Side-chain replacements in a nanobody against an Acetobacteraceae protein

Our starting design is a nanobody that sits across a helix, a strand and the N-terminal loop of its target, an Acetobacteraceae protein of unassigned function. All structures and outcomes here are computed predictions, not laboratory measurements.

The target: MTTFKAFVPFGPDAQVQTIDQMTVENDPKRVSVYGRLDITHDQAGLDKARALSALLDAIVARLEAATALPEHTSSSPNTHPMNNPFA

The starting binder: QVQLVESGGGLVQAGGSLRLSCAASGSISRFDVMGWYRQAPGKQRELVAAILYNVLKNYADSVKGRFTISRGNAKNTVYLQMNSLSVEDTAVYYCAAAYGRRAYYDDPEEEWDYWGQGTQVTVSS

Computed backbone of the complex, before any changes:
């Protein structure tokens, strides 16, 4: 079985990527972006800006999907069960 | 009109190193993603390494620390440096390239726009 793991924002696996001195940490609950990324005014800077843009697009897509379904409970009466994950 | 052409394959002893190269022929916009697949006899083809622009790199667990993917600046050329080779690395290696980020993030074979014909790497003991 092949174990190439695509980077999936908020996915089940902890993942780490770096761009220069900037680190991106990913787990099911959060994406953390920290450190320094110098985007110079040249081709190398363009590549880094495009890579960062692609990462942010992937993050946004996952968040928008969650927002589109945040209140999808199959039965949601006035007395919502506090401890029932299916309500 | 666009063709990906691999080079650098061959026979190498276990523990040795090999560097694969892949270049696009023709005049074409720079790919967003390039990558390397391999297929060993009797196994499914697997993604080994991928690079987004010249910035983000990802690898299969079996090759991390031994293989390095890289690209030539401003060119549609991708390389795979393979160190500490073992017999399990014996396979046909294929270059692949794509526009858009999906081939890097989603890793489905149908997201790749262009494929090379493959180059044989054989690791002997």
């Amino acid at each position: 079985m092949t174990t190439f793991k695509a980077f999936v924002p908020f996915g089940p696996d902890a993942q780490v990527q770096t761009i220069d001195q900037m680190t991106v940490e990913n787990d099911p609950k959060r994406v953390s972006v920290y450190g320094r990324l110098d985007i110079t005014h040249d081709q190398a800077g363009l590549d880094k800006a495009r890579a960062l843009s692609a990462l942010l697009d992937a993050i946004v897509a996952r968040l928008e999907a969650a927002t589109a379904l945040p209140e999808h409970t199959s039965s949601s009466p006035n007395t919502h069960p506090m401890n029932n994950p299916f309500a | 009109q666009v063709q990906l052409v691999e080079s650098g394959g061959g026979l190498v002893q276990a523990g040795g190193s090999l560097r694969l190269s892949c270049a696009a022929s023709g005049s074409i916009s720079r790919f967003d993603v390039m990558g390397w697949y391999r297929q060993a006899p009797g196994k499914q083809r697997e993604l080994v390494a991928a690079i987004l622009y010249n910035v983000l790199k990802n690898y299969a667990d079996s090759v991390k620390g031994r293989f390095t993917i890289s690209r030539g600046n401003a060119k549609n050329t991708v390389y795979l440096q393979m160190n500490s080779l073992s017999v399990e690395d014996t396979a046909v290696y294929y270059c692949a390239a794509a526009y858009g980020r999906r081939a890097y993030y989603d890793d489905p074979e149908e997201e790749w726009d262009y494929w090379g014909q493959g180059t044989q790497v054989t690791v002997s003991s």

Numbering runs sequentially along each chain, not by an antibody scheme. In the binder's CDR2, Y53 lies on the target helix at D47, R50 and A51, V55 reaches between that helix and the strand, and L56 rests on target Q17 and I19. Binder L47, N58, A60 and D107 gather around F4 in the target loop. From CDR3, R101 meets target A54 and A58, and Y105 meets target F7 and A54, while R30 in CDR1 forms a salt bridge with target D47. We build each mutant on the best design so far, the current lead, and compare it with that lead.

1. We begin with Y to K at position 53, and predicted binding is weakened relative to the start. The tyrosine lies against target D47, R50 and A51, whereas the lysine mutant cannot be placed reliably. Perhaps a flexible, charged chain substitutes poorly for a flat ring, but we have no new contacts to judge by.

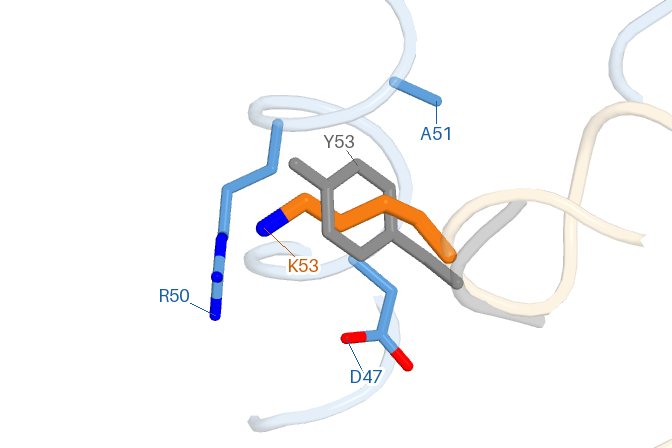
Y to K at position 53, overlaid on the earlier pose, with the old side chain gray, the new one orange, and target D47, R50 and A51 blue. These views use one predicted model apiece and draw its polar contacts as dashes; the description keeps to bonds found in a majority of the models.

2. We look at Y to F at position 105, and the prediction is that it greatly enhances binding. The ring keeps target F7 and A54 and now reaches L55 and A58, suggesting that it settles better into this nonpolar patch without its hydroxyl. Binder L52 and L56 also gain target A51, and binder D61 gains a salt bridge to target K5. This becomes the current lead.

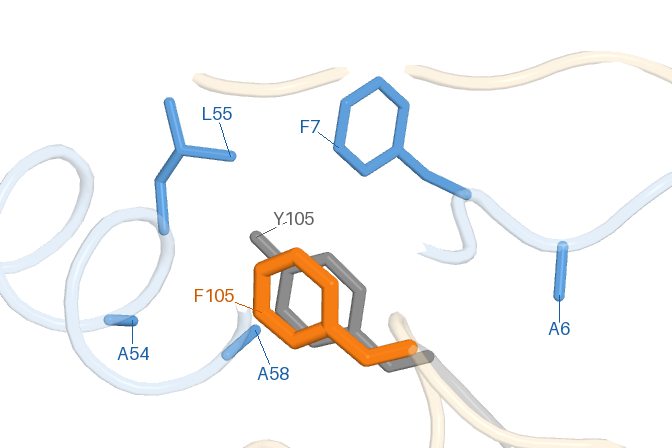
Y to F at position 105, with target F7, A54, L55 and A58.

3. Binding under V to I at position 55 and Y to S at position 104 is predicted to be impaired. Isoleucine touches the same target residues as valine: I19, D47, K48 and A51. Serine gives up the tyrosine's hydrogen bond and packing with target Q17, and the binder shifts. That loss is a plausible cause, but we cannot separate the replacements.

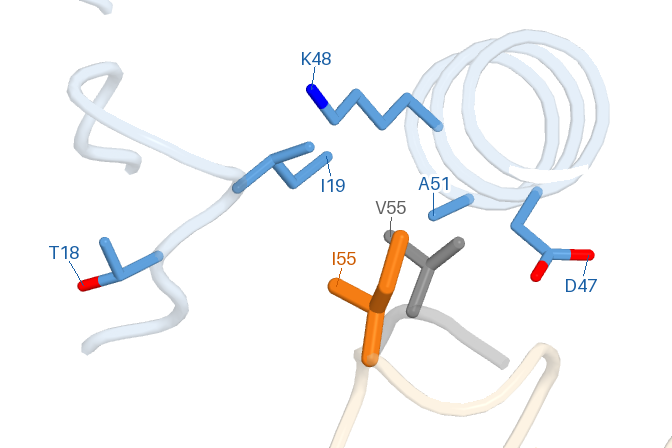
V to I at position 55, with target I19, D47, K48 and A51.

4. With K to L at position 57, predicted affinity decreases. The lysine residue makes a backbone hydrogen bond to target Q17, while leucine holds no lasting contact, and binder L52 leaves target A51. The side chain may matter indirectly, by helping to position the CDR2 backbone.

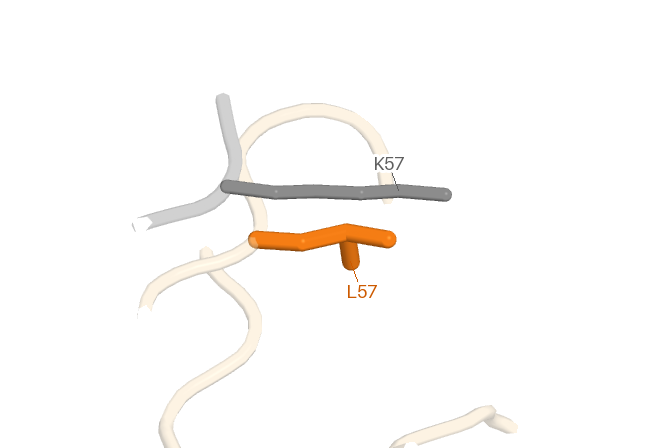
K to L at position 57, with no target residue near enough to draw.

5. If the binder takes on L to Y at position 56, its engagement is expected to be greatly impaired. Tyrosine keeps target Q17, I19 and A51 and adds L55, but neighbouring binder K57 loses its backbone hydrogen bond to target Q17. The larger ring may be displacing the backbone, so extra contact need not mean a better fit.

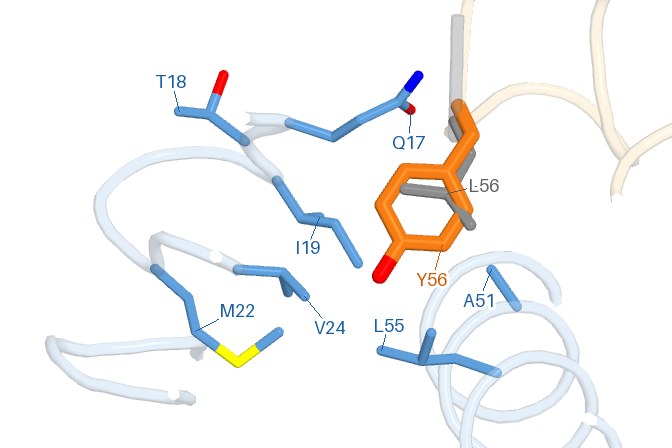
L to Y at position 56, with target Q17, I19, A51 and L55.

6. For Y to F at position 59, predicted binding is essentially unchanged relative to the current lead, which we keep. Either ring only grazes target F4, and the hydroxyl appears dispensable, although binder L52 does lose its contact with target A51.

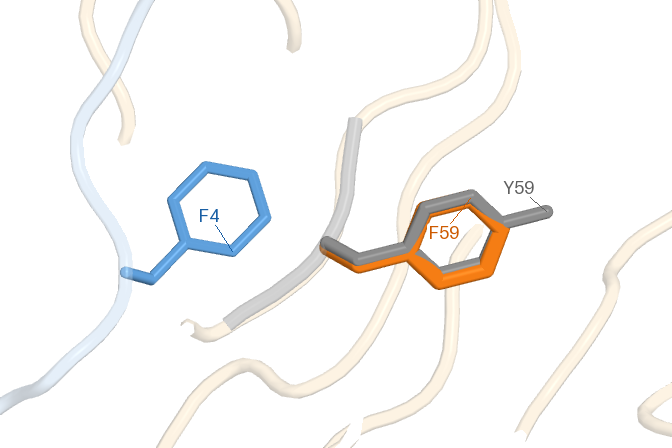
Y to F at position 59, with target F4.

7. We look at Y to R at position 53 with R to N at position 101, and the pair sharply reduces predicted binding. R53 forms a salt bridge with target D47, but leaves A51 and brings its positive charge close to target R50. N101 trades target A54 and the lead's salt bridge to target D57 for packing and a backbone hydrogen bond at R50. The binder shifts, losing hydrogen bonds to target T3, K5 and Q17. Charge repulsion may contribute, though neither replacement is tested alone.

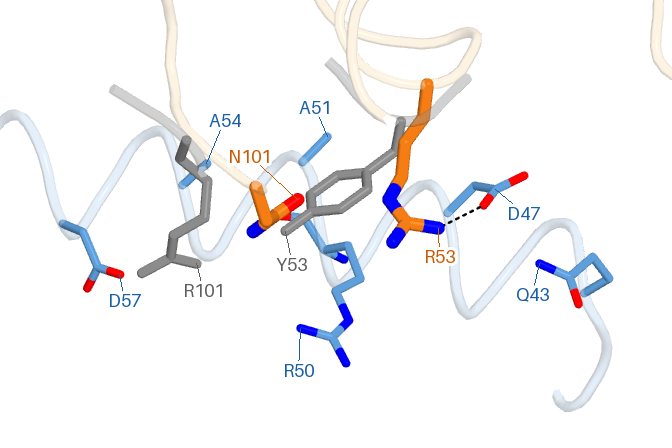
Y to R at position 53 and R to N at position 101, with target D47, R50, A51, A54 and D57.

8. Binding under R to S at position 30 and R to H at position 101 is predicted to be improved. Salt bridges to target D47 and D57 disappear, S30 finds no stable partner, and binder L56 leaves target A51. Histidine, however, lies along target A54, D57 and A58. A compact ring may suit this helical face, but the credit belongs to the pair, and we carry both forward in the current lead.

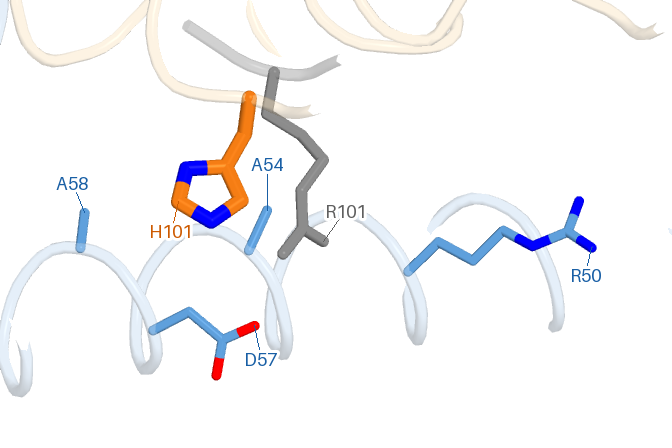
R to H at position 101, with target A54, D57 and A58.

9. With Y to M at position 59, computed affinity falls steeply. The tyrosine only brushes target F4, and the mutant has no dependable placement, so contacts do not explain this. Since phenylalanine is tolerated, an aromatic ring here may support the binder's own structure.

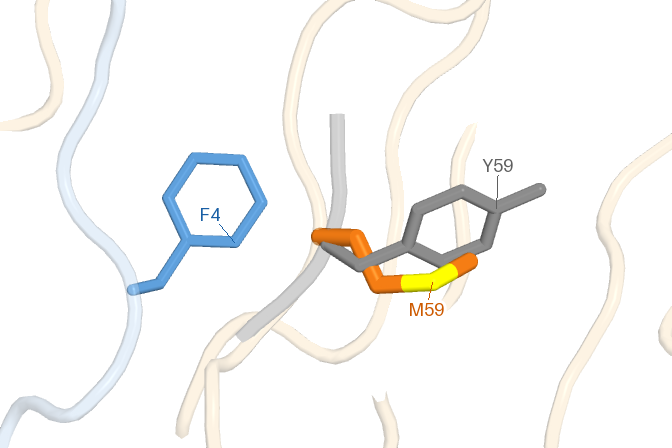
Y to M at position 59, overlaid on the earlier pose, with target F4.

10. If the binder takes on F to M at position 105, its modelled engagement is impaired. Methionine keeps target A54 and L55 and adds a hydrogen bond between its backbone and that of target A6, but lets go of F7 and A58. Binder K57 and N58 also lose their hydrogen bonds to the target. A flexible chain seems less able than the ring to span loop and helix.

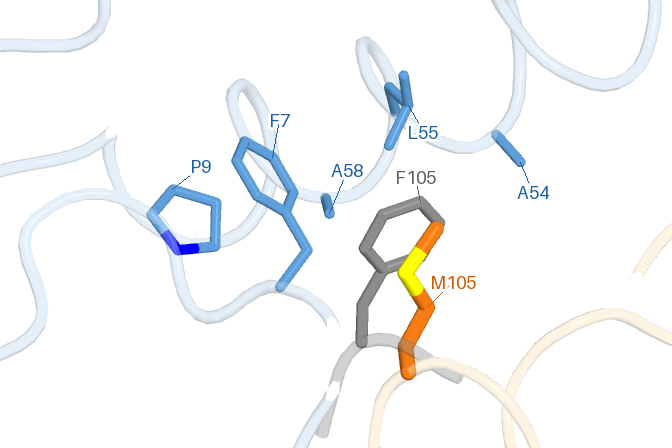
F to M at position 105, with target F7, A54, L55 and A58.

11. For D to R at position 107, predicted binding is about unchanged, and the current lead stays. Aspartate rests against target F4 and A6, and arginine against A6 alone. With no salt bridge in either case, the sign of the charge seems to matter little here.

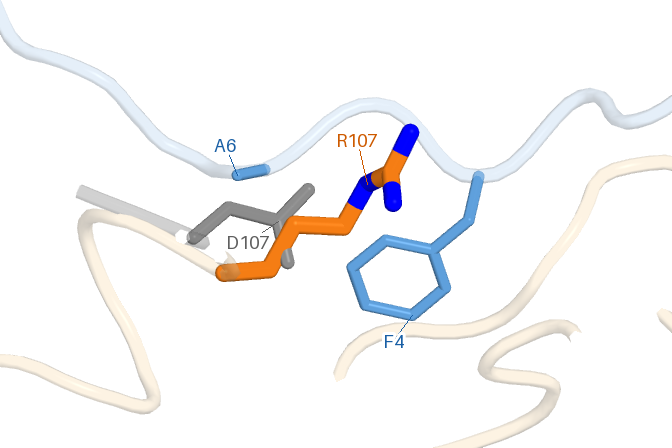
D to R at position 107, with target F4 and A6.

12. We turn to N to D at position 58, and the prediction is that it greatly reduces binding. Asparagine sits against target F4 and hydrogen-bonds to the backbone of target K5, while aspartate merely skims K5, F7, Q15 and Q17. The shapes are similar, so the likely explanation is chemical: aspartate lacks the amide's hydrogen-bond donor and carries a charge that is costly to bury.

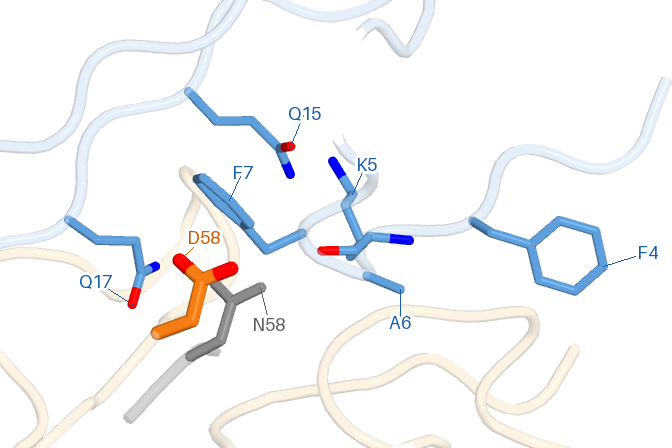
N to D at position 58, with target F4, K5, F7, Q15 and Q17.

13. Binding under V to A at position 55 and Y to L at position 59 is predicted to be severely impaired. Alanine keeps target K48 but no longer reaches I19, D47 or A51, and L59 remains at the fringe of target F4. Binder K57 and N58 lose their hydrogen bonds, and D61 its salt bridge. Reduced packing at 55, the missing ring at 59, or both could be responsible.

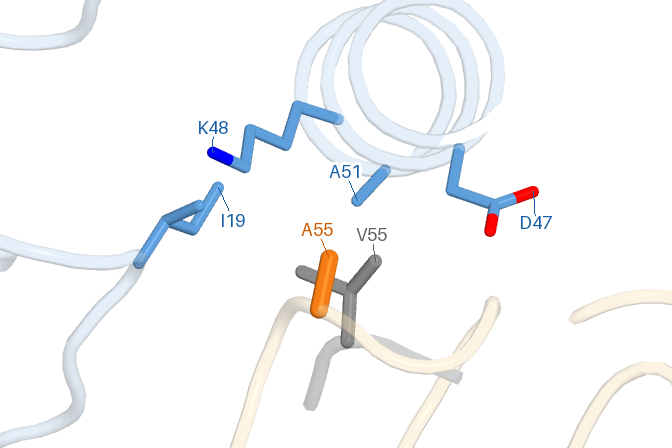
V to A at position 55, with target I19, D47, K48 and A51.

14. With Y to L at position 53 and F to V at position 105, affinity is expected to decrease sharply. L53 retains target R50 and A51, but V105 touches only target A58, giving up F7, A54 and L55. Binder D61 also loses its salt bridge. Valine looks too short for this patch, though the leucine may share the blame.

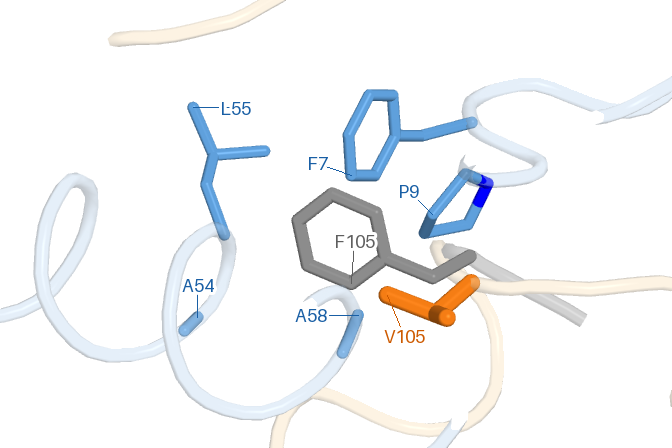
F to V at position 105, with target F7, A54, L55 and A58.

15. If the binder takes on D to S at position 106, its engagement is predicted to be enhanced. Aspartate just brushes target V8, and serine just brushes A6 and V8. Binder H101 loses target A58, and binder D107 loses target F4, so the contacts do not explain the gain. Removing a charge beside nonpolar residues may help. This mutant becomes the current lead.

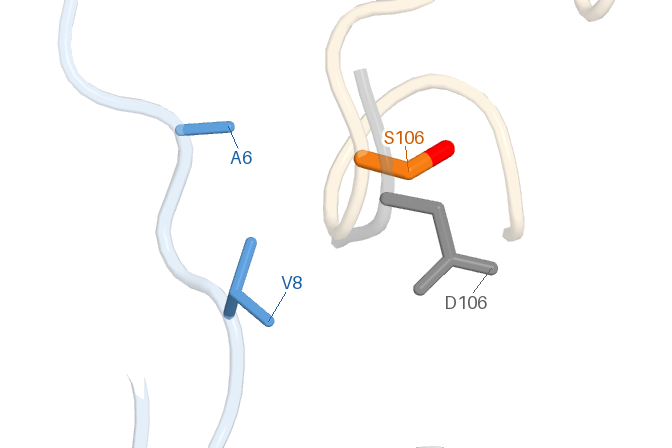
D to S at position 106, with target A6 and V8.

16. For F to L at position 105, predicted binding is weakened relative to the current lead. Leucine holds target F7 and A54 but misses L55 and A58, although binder L56 picks up target A51 and L55. As with methionine, being nonpolar seems insufficient without the breadth of the ring.

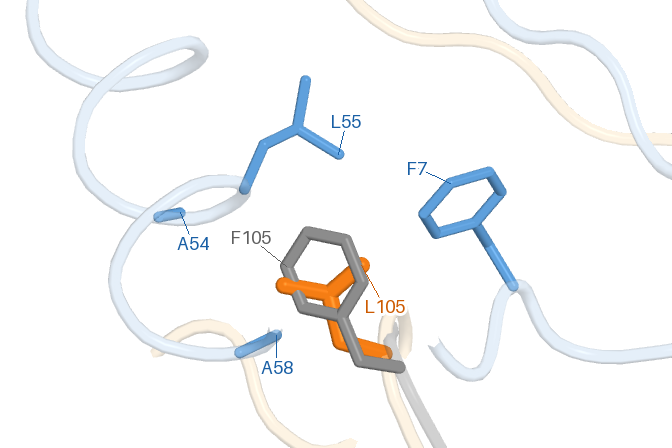
F to L at position 105, with target F7, A54, L55 and A58.

17. We look at N to W at position 58 with Y to V at position 59, and the pair greatly reduces predicted binding. Tryptophan leaves target F4 for K5 and A6, and the hydrogen bond moves from the backbone of K5 to that of A6. V59 makes no persistent contact, the binder shifts, and its D61 salt bridge is lost. Bulk at 58 and loss of the ring at 59 are both plausible causes.

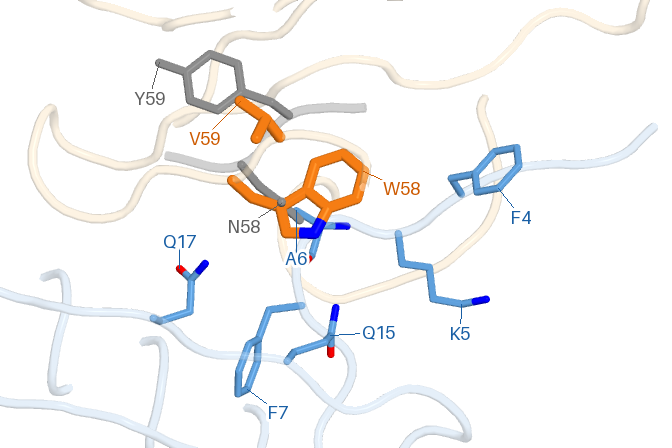
N to W at position 58 and Y to V at position 59, with target F4, K5 and A6.

The highest-ranked design in the series is mutant 15, predicted to bind far better than the start. It carries R to S at position 30, R to H at position 101, Y to F at position 105 and D to S at position 106.

Its sequence: QVQLVESGGGLVQAGGSLRLSCAASGSISSFDVMGWYRQAPGKQRELVAAILYNVLKNYADSVKGRFTISRGNAKNTVYLQMNSLSVEDTAVYYCAAAYGHRAYFSDPEEEWDYWGQGTQVTVSS

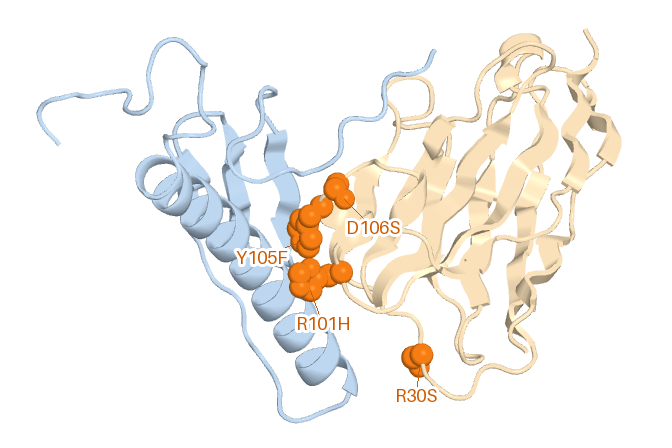
The whole final complex, with the target pale blue, the binder pale orange, and side chains that differ from the start as orange spheres.

So what does this target want from a binder? In CDR3, the predictions favor phenylalanine at 105, spanning target F7, A54, L55 and A58, over tyrosine or a nonaromatic chain. They prefer serine to aspartate at 106, and histidine at 101 together with serine at 30 to the two arginines, despite the lost salt bridges.

In CDR2, they favor tyrosine at 53 on the target helix, medium-sized nonpolar side chains at 55 and 56 against target I19, and asparagine at 58 to bond with the target loop's backbone. Position 59 appears to need an aromatic ring, with or without a hydroxyl. Around these, binder K57 and Y104 hydrogen-bond to target Q17, while framework L47 and A60 flank target F4 and framework D61 holds target T3 and K5.

The predictions argue against positive charge at 53 near target R50, a bulky ring at 56, leucine at 57 and an acid at 58. They also suggest caution with any replacement that gains contact at the expense of the hydrogen bonds from binder K57 and N58.